# A nanobody against a rhodanese domain-containing protein

How can a small binder hold an exposed tryptophan and its greasy neighbours while also accommodating a pair of aspartates? Nonpolar surface favors burial, whereas carboxylates need water or polar partners. This site, on a rhodanese domain-containing protein from a Phycisphaerae bacterium, presents both. All structures and outcomes here are computed rather than measured.

Target sequence: MVNIFTRFILLGSLMALFSGCGAGISDKSLSYISPSDAEVVWQEDNSSLLGPDLKTVLVDPRPTWAYRKMHIPQSINIPFGQLKTQVWRLDDVGTILVCGTTYNDSVAIAMSKTLLSMGFKDVKTVRGGLKGWEKAGKPMETLE

Starting nanobody: EVQLVESGGGLVQAGGSLRLSCVASGITLSPDGLAWYRQPPGNERDWVATIARRRTFYADSVKGRFTVSRDNAKNTLYLQMNSLEPEDTATYYCWDERKRIWGQGTLVTVSS

Folding the sequences together gives this model.
Amino acid sequence: MVNIFTRFILLGSLMALFSGCGAGISDKSLSYISPSDAEVVWQEDNSSLLGPDLKTVLVDPRPTWAYRKMHIPQSINIPFGQLKTQVWRLDDVGTILVCGTTYNDSVAIAMSKTLLSMGFKDVKTVRGGLKGWEKAGKPMETLE
Amino acid sequence: EVQLVESGGGLVQAGGSLRLSCVASGITLSPDGLAWYRQPPGNERDWVATIARRRTFYADSVKGRFTVSRDNAKNTLYLQMNSLEPEDTATYYCWDERKRIWGQGTLVTVSS
Repeated sequence: MVNIFTRFILLGSLMALFSGCGAGISDKSLSYISPSDAEVVWQEDNSSLLGPDLKTVLVDPRPTWAYRKMHIPQSINIPFGQLKTQVWRLDDVGTILVCGTTYNDSVAIAMSKTLLSMGFKDVKTVRGGLKGWEKAGKPMETLE
Repeated sequence: EVQLVESGGGLVQAGGSLRLSCVASGITLSPDGLAWYRQPPGNERDWVATIARRRTFYADSVKGRFTVSRDNAKNTLYLQMNSLEPEDTATYYCWDERKRIWGQGTLVTVSS
């Protein structure tokens, strides 16, 4: 499995300085993914035969207290209000899976839009968030 | 003794350029998680740009006009600001996220 396309997409994005439409990223720009497909994508993107790997990460945009209480194992907590200070943690990431609390989660949608505006090209919002994840029978973890 | 010190601010006409410097003393700048913020008069501190090991990130309002960079030999973070607009008027701060240290700020005033 090869993750070459992400590097070219990033370079192309920087060269498209006229892409500003004044309104920013719309809801139609959002890509969604089921919990089952998210798990498959996340587990399959851990190897590359070319240069430094571009990782796939699952990001939880909830407050840290909510993350510690219950979260998806191995997910990364970046509270949405801290994204600007924490975006450097995504330096080596190609695909971002954003998993909020529930269906049509406004915080997860805001996170996904902001990541797209920052130049990330492959951002998918997990349909149903943690509620959908749990309903699909996927594992959950606590740090308390 | 450990501090980040910004310099290079001042008064500039719209359309002009300035280069800000942030020099760390008593500590080495972190390898990533370095950022510039700005605080317009009477407003909250807003994110401007971040430099990581491989990538740089910019707020939409400055993308294409500002460039963040660093010189590890000089322990210095830079912000090159081109095509300045009156809305860029603010006190500019550098930030080291890993060490959680702010600079003291340098004032940039852009006149029309």

Numbering is sequential along each chain, not by an antibody scheme. The target offers helical residues K84, T85, V87, W88 and M118, and loop residues L54, D91, D92, V93 and F120. Every substitution is in the binder, and each mutant is built from the best design so far.

## Around the target's W88 and D91

How does a mutant with D32N, A52F, R54W and F57K rank against the start? D32 touches the target's W88, A52 touches W88 and D91, R54 hydrogen-bonds to D91 through its backbone, and F57 rests on V87 and F120.

Prediction: Far below it, with no reliable placement on the target. Crowding near D91 or a charge on nonpolar surface could contribute, but the four changes cannot be separated.

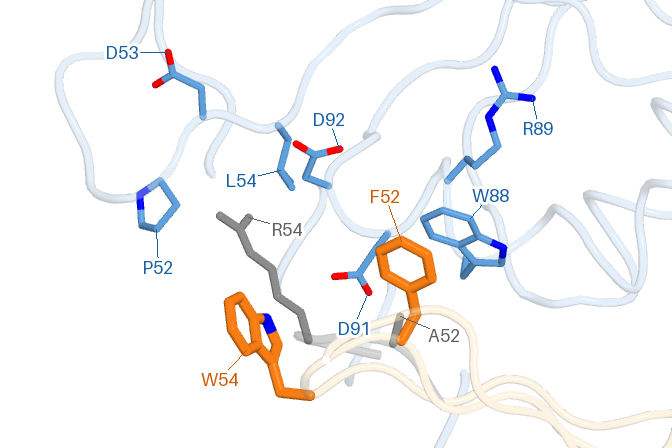
R54W and A52F overlaid on the earlier pose near target W88, D91 and D92, with old side chains gray, new ones orange and target residues blue. In every panel, a dashed line is a polar contact in that particular model; the discussion ignores those that don't recur across predictions.

If we make E97Y, do we lose predicted affinity? E97, in CDR3, hydrogen-bonds to the target's Q86 and touches W88.

Prediction: No, we gain it, and E97Y is carried forward. Y97 lies against W88 and hydrogen-bonds to the backbone of T85. A neutral ring with a polar tip probably suits this spot better than a carboxylate. Elsewhere, binder R53 gains a salt bridge to D92, while R55 loses its bond to V93 and F57 leaves F120.

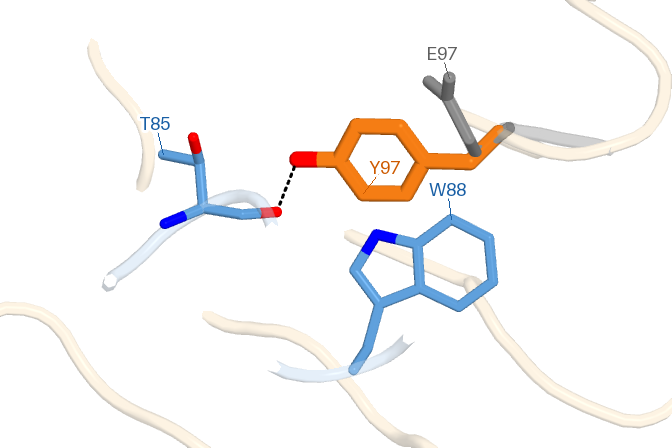
E97Y beside target T85 and W88, with the old binder overlaid on the new pose.

## The CDR2 arginines and their neighbours

Does combining D32S, R54Y, R55N and Y97M leave less predicted affinity than the best design so far? D32 and Y97 contact the target's W88. Both arginines hydrogen-bond to D91, and R55 also forms a salt bridge with it.

Prediction: Yes, far less, and no dependable pose emerges. Removing two positive charges beside an acidic loop is one plausible cause.

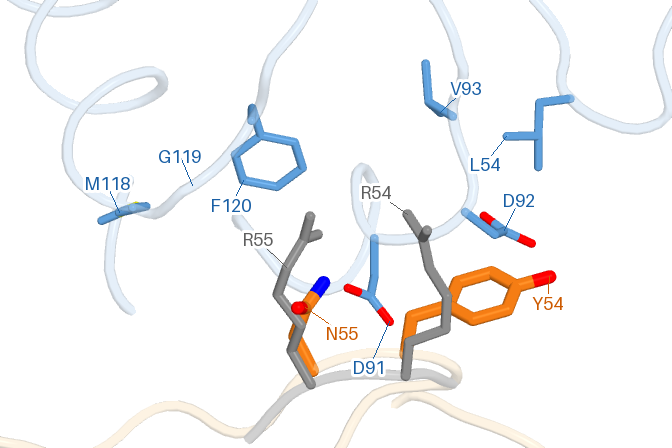
R55N and R54Y overlaid on the earlier pose near target D91, D92 and F120.

Could you say whether T50W, A52G, R55H and Y97L together favor binding? T50, A52 and Y97 all touch the target's W88, while R55 pairs with D91.

Prediction: No, they are strongly unfavorable, leaving the binding geometry uncertain. Tryptophan may be too bulky at 50, and a mostly neutral histidine may replace arginine poorly.

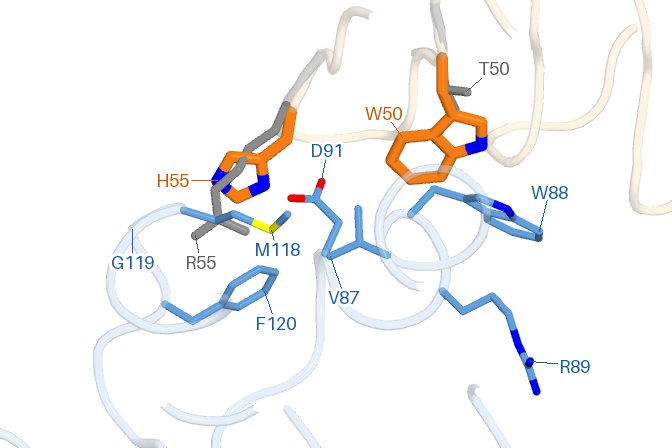
R55H and T50W overlaid on the earlier pose near target W88, D91 and F120.

Where does a mutant with R54E, R55D, Y97L and R98T rank against the best design so far? R54 and R55 engage the target's D91, while Y97 and R98 lie against W88.

Prediction: Far below, with no convincing complex. Two new carboxylates would be expected to repel the target's aspartates, though the CDR3 changes may also matter.

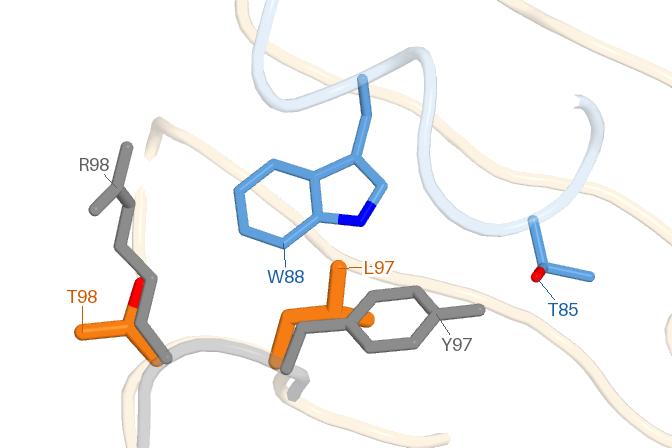
Y97L and R98T overlaid on the earlier pose beside target T85 and W88.

## The nonpolar patch around the target's V87

Do we lose predicted affinity with F57I alone? F57 currently covers the target's V87 and W88.

Prediction: Yes, it falls sharply. I57 touches K84 instead, and binder R53 loses its contacts with D91 and D92, although R54 gains a salt bridge to D92. Hydrophobicity alone seems insufficient: a short, branched side chain probably cannot cover the patch as a broad ring does.

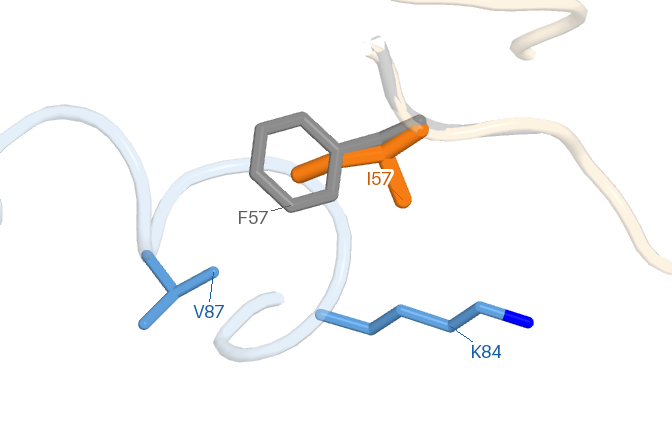
F57I near target K84 and V87, with the old binder overlaid on the new pose.

Does a mutant with R53Y, F57A, Y97M and R98Y retain less predicted affinity? R53 forms a salt bridge with the target's D92, and the other three touch W88.

Prediction: Yes, much less, and its position on the target is unresolved. Losing the ring at 57 fits the F57I result, but is not isolated here.

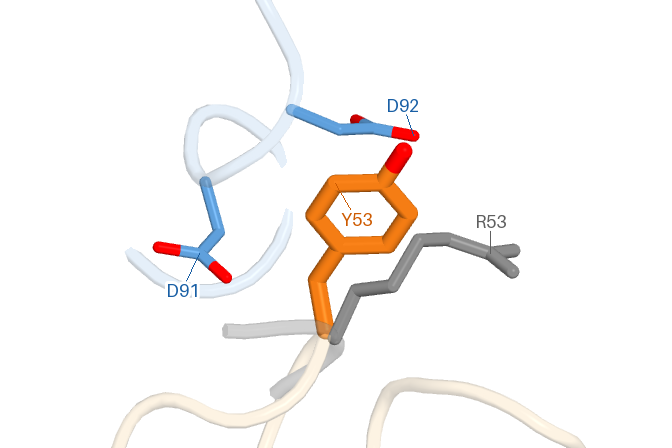
R53Y overlaid on the earlier pose beside target D91 and D92.

Are D32I, R54K, F57I and R98V a favorable combination? D32, F57 and R98 contact the target's W88, and R54 contacts D91.

Prediction: No, highly unfavorable, without a trustworthy pose. F57I is very costly even alone, so this says little about whether lysine can replace R54.

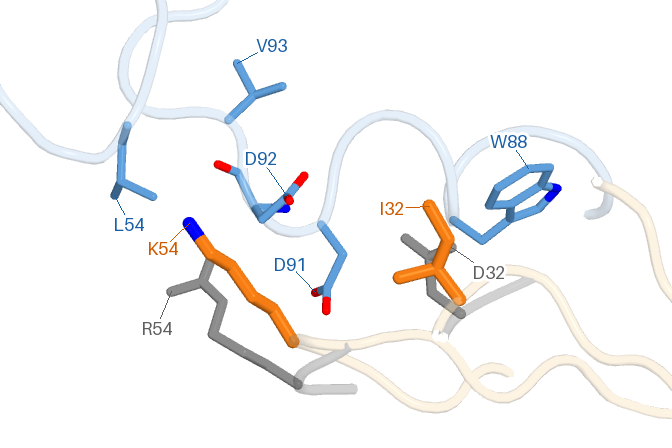
R54K and D32I overlaid on the earlier pose near target W88, D91 and D92.

## The rim of the target's W88

How should a mutant with D32I, T50V, F57A and Y97D be ranked? All four original residues touch the target's W88, and Y97 also bonds to the T85 backbone.

Prediction: Far below the best design so far, with no settled binding mode. Two rings disappear and an acid returns to position 97, probably leaving W88 poorly covered.

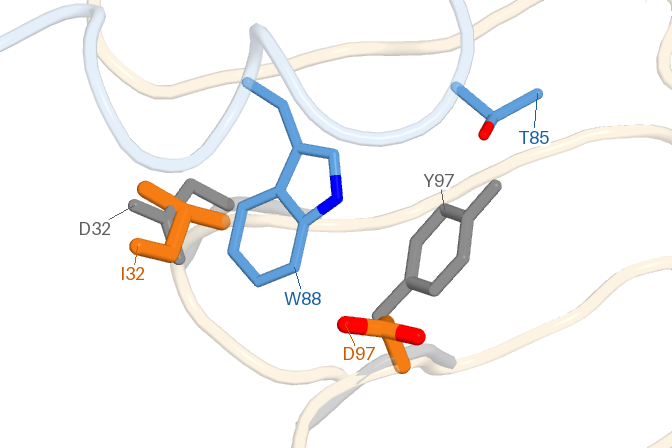
Y97D and D32I overlaid on the earlier pose beside target T85 and W88.

If we make T50W, R54D, R55N and R98L, do we lose predicted affinity? T50 and R98 touch the target's W88, while R54 and R55 hold D91.

Prediction: Yes, a great deal, and the mutant cannot be placed reliably. It trades three positive charges for one negative, a likely handicap near D91 and D92.

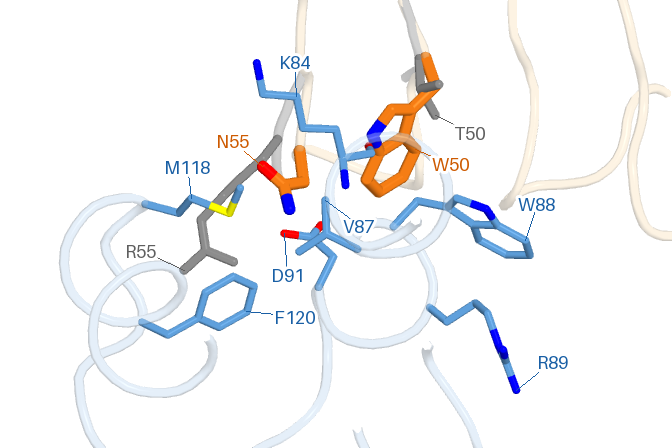
R55N and T50W overlaid on the earlier pose near target W88, D91 and F120.

Does T50I alone leave less predicted affinity than the best design so far? T50 is a small polar residue beside the target's W88.

Prediction: Yes, plainly less. I50 reaches both T85 and W88, but binder F57 loses contact with W88, and the salt bridge to D92 passes from R53 to R54. The extra bulk may disturb neighbouring packing more than it helps.

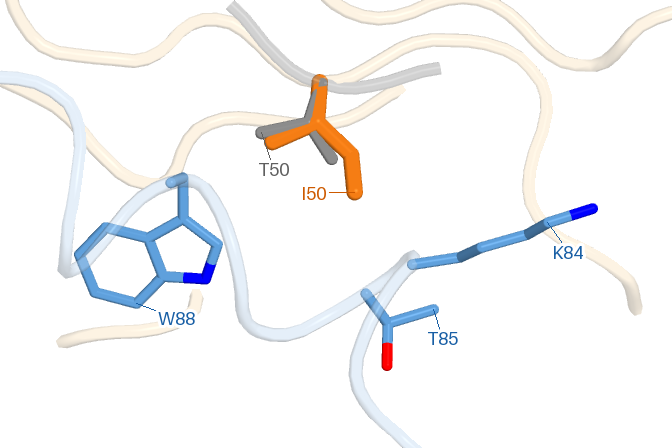
T50I beside target K84, T85 and W88.

Is D32A favorable for binding? D32, in CDR1, touches the target's W88 but also sits near the like charge of D92.

Prediction: No, it is strongly unfavorable, and no credible pose remains. The contacts do not explain this, since removing a repulsion might have helped. Perhaps the aspartate supports the binder's own loop shape.

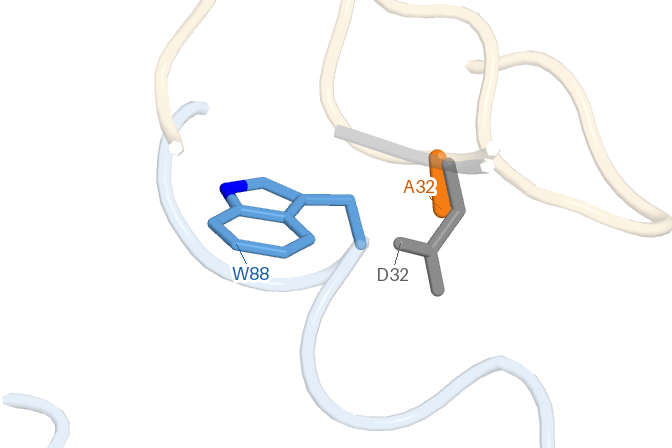
D32A beside target W88.

## Across the helix and the acidic loop

How does a mutant with D32S, R53K, F57Y and Y97F rank against the best design so far? D32, F57 and Y97 touch the target's W88, Y97 also bonds to T85, and R53 pairs with D92.

Prediction: Far below it. S32 only grazes W88, K53 lacks the salt bridge, and F97 loses the T85 bond. Y57 keeps V87 and hydrogen-bonds to D91, but leaves W88. Several conservative changes may add up, although replacing D32 could account for much of the loss.

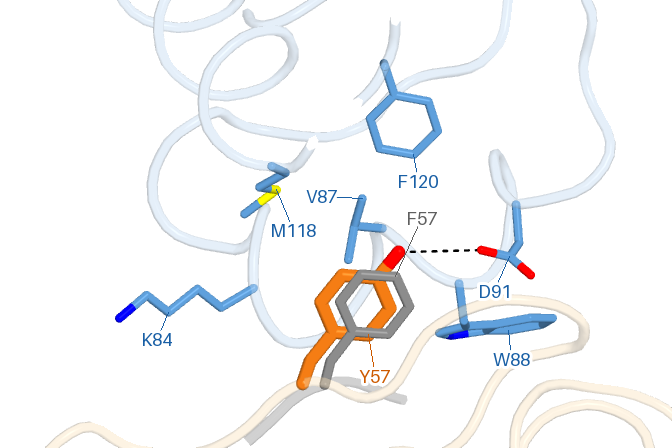
F57Y among target V87, W88, D91, M118 and F120.

Do D32N, R55P, Y97E and R98F together cost predicted affinity? R55 contacts the target's D91 and F120, and the others border W88.

Prediction: Yes, the drop is large, and the pose is uncertain. Y97E reverses an earlier gain, while proline lacks both arginine's charge and a backbone NH, so it may serve D91 poorly.

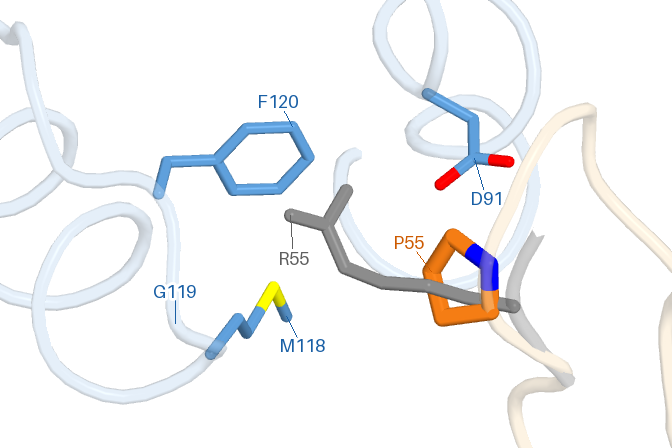
R55P overlaid on the earlier pose near target D91, M118 and F120.

Does a mutant with G33A, R53I, F57W and R98E retain less predicted affinity? G33 only brushes the target's W88, R53 pairs with D92, F57 covers V87 and W88, and R98 touches W88.

Prediction: No, it holds more, and all four substitutions are kept. W57 spans V87, W88, D91, M118 and F120, and A33 settles against W88. I53 preserves the backbone bond to D91 without the salt bridge, while E98 makes no lasting contact. Binder D32 and T50 leave W88, and Y37 reaches T85. Broader nonpolar coverage is a plausible explanation, but no single substitution can take the credit.

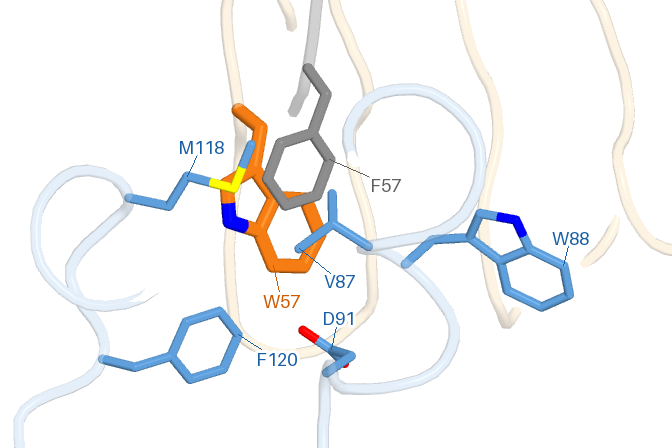
F57W among target V87, W88, D91, M118 and F120.

## What this target wants

The best design overall carries G33A, R53I, F57W, E97Y and R98E. It is predicted to bind far better than the start, with moderate confidence in the modelled interface.

Final nanobody: EVQLVESGGGLVQAGGSLRLSCVASGITLSPDALAWYRQPPGNERDWVATIAIRRTWYADSVKGRFTVSRDNAKNTLYLQMNSLEPEDTATYYCWDYEKRIWGQGTLVTVSS

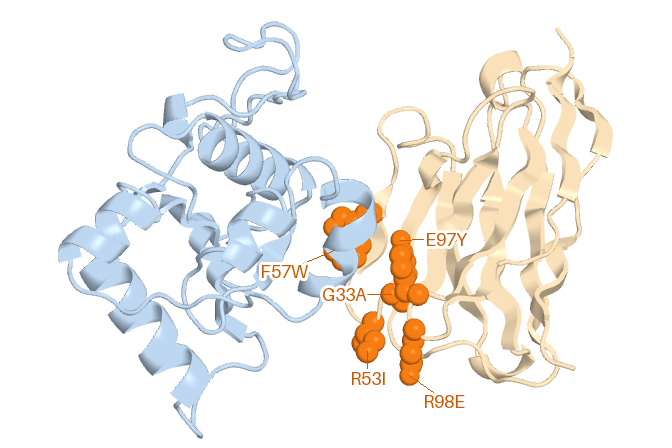
The final complex, with the target pale blue, the binder pale orange and side chains that differ from the start as orange spheres.

The predictions favor surrounding the target's W88 with tyrosine at binder position 97, a broad aromatic at 57 and, less certainly, alanine at 33. Tryptophan at 57 also reaches V87, M118 and F120. Framework residues Y37 and W47 add packing against T85, with W47 also touching K84.

At the acidic loop, the favored design bonds to D91 through the backbone of binder residues 53 to 55. It keeps R54 and R55, though neither is tested alone, and does without the arginines at 53 and 98.

The predictions also favor keeping D32, despite its lack of final target contacts, and the small T50. They argue against alanine at 32, isoleucine at 50 or 57 and, on weaker evidence from combined changes, stripping positive charge from 54 and 55.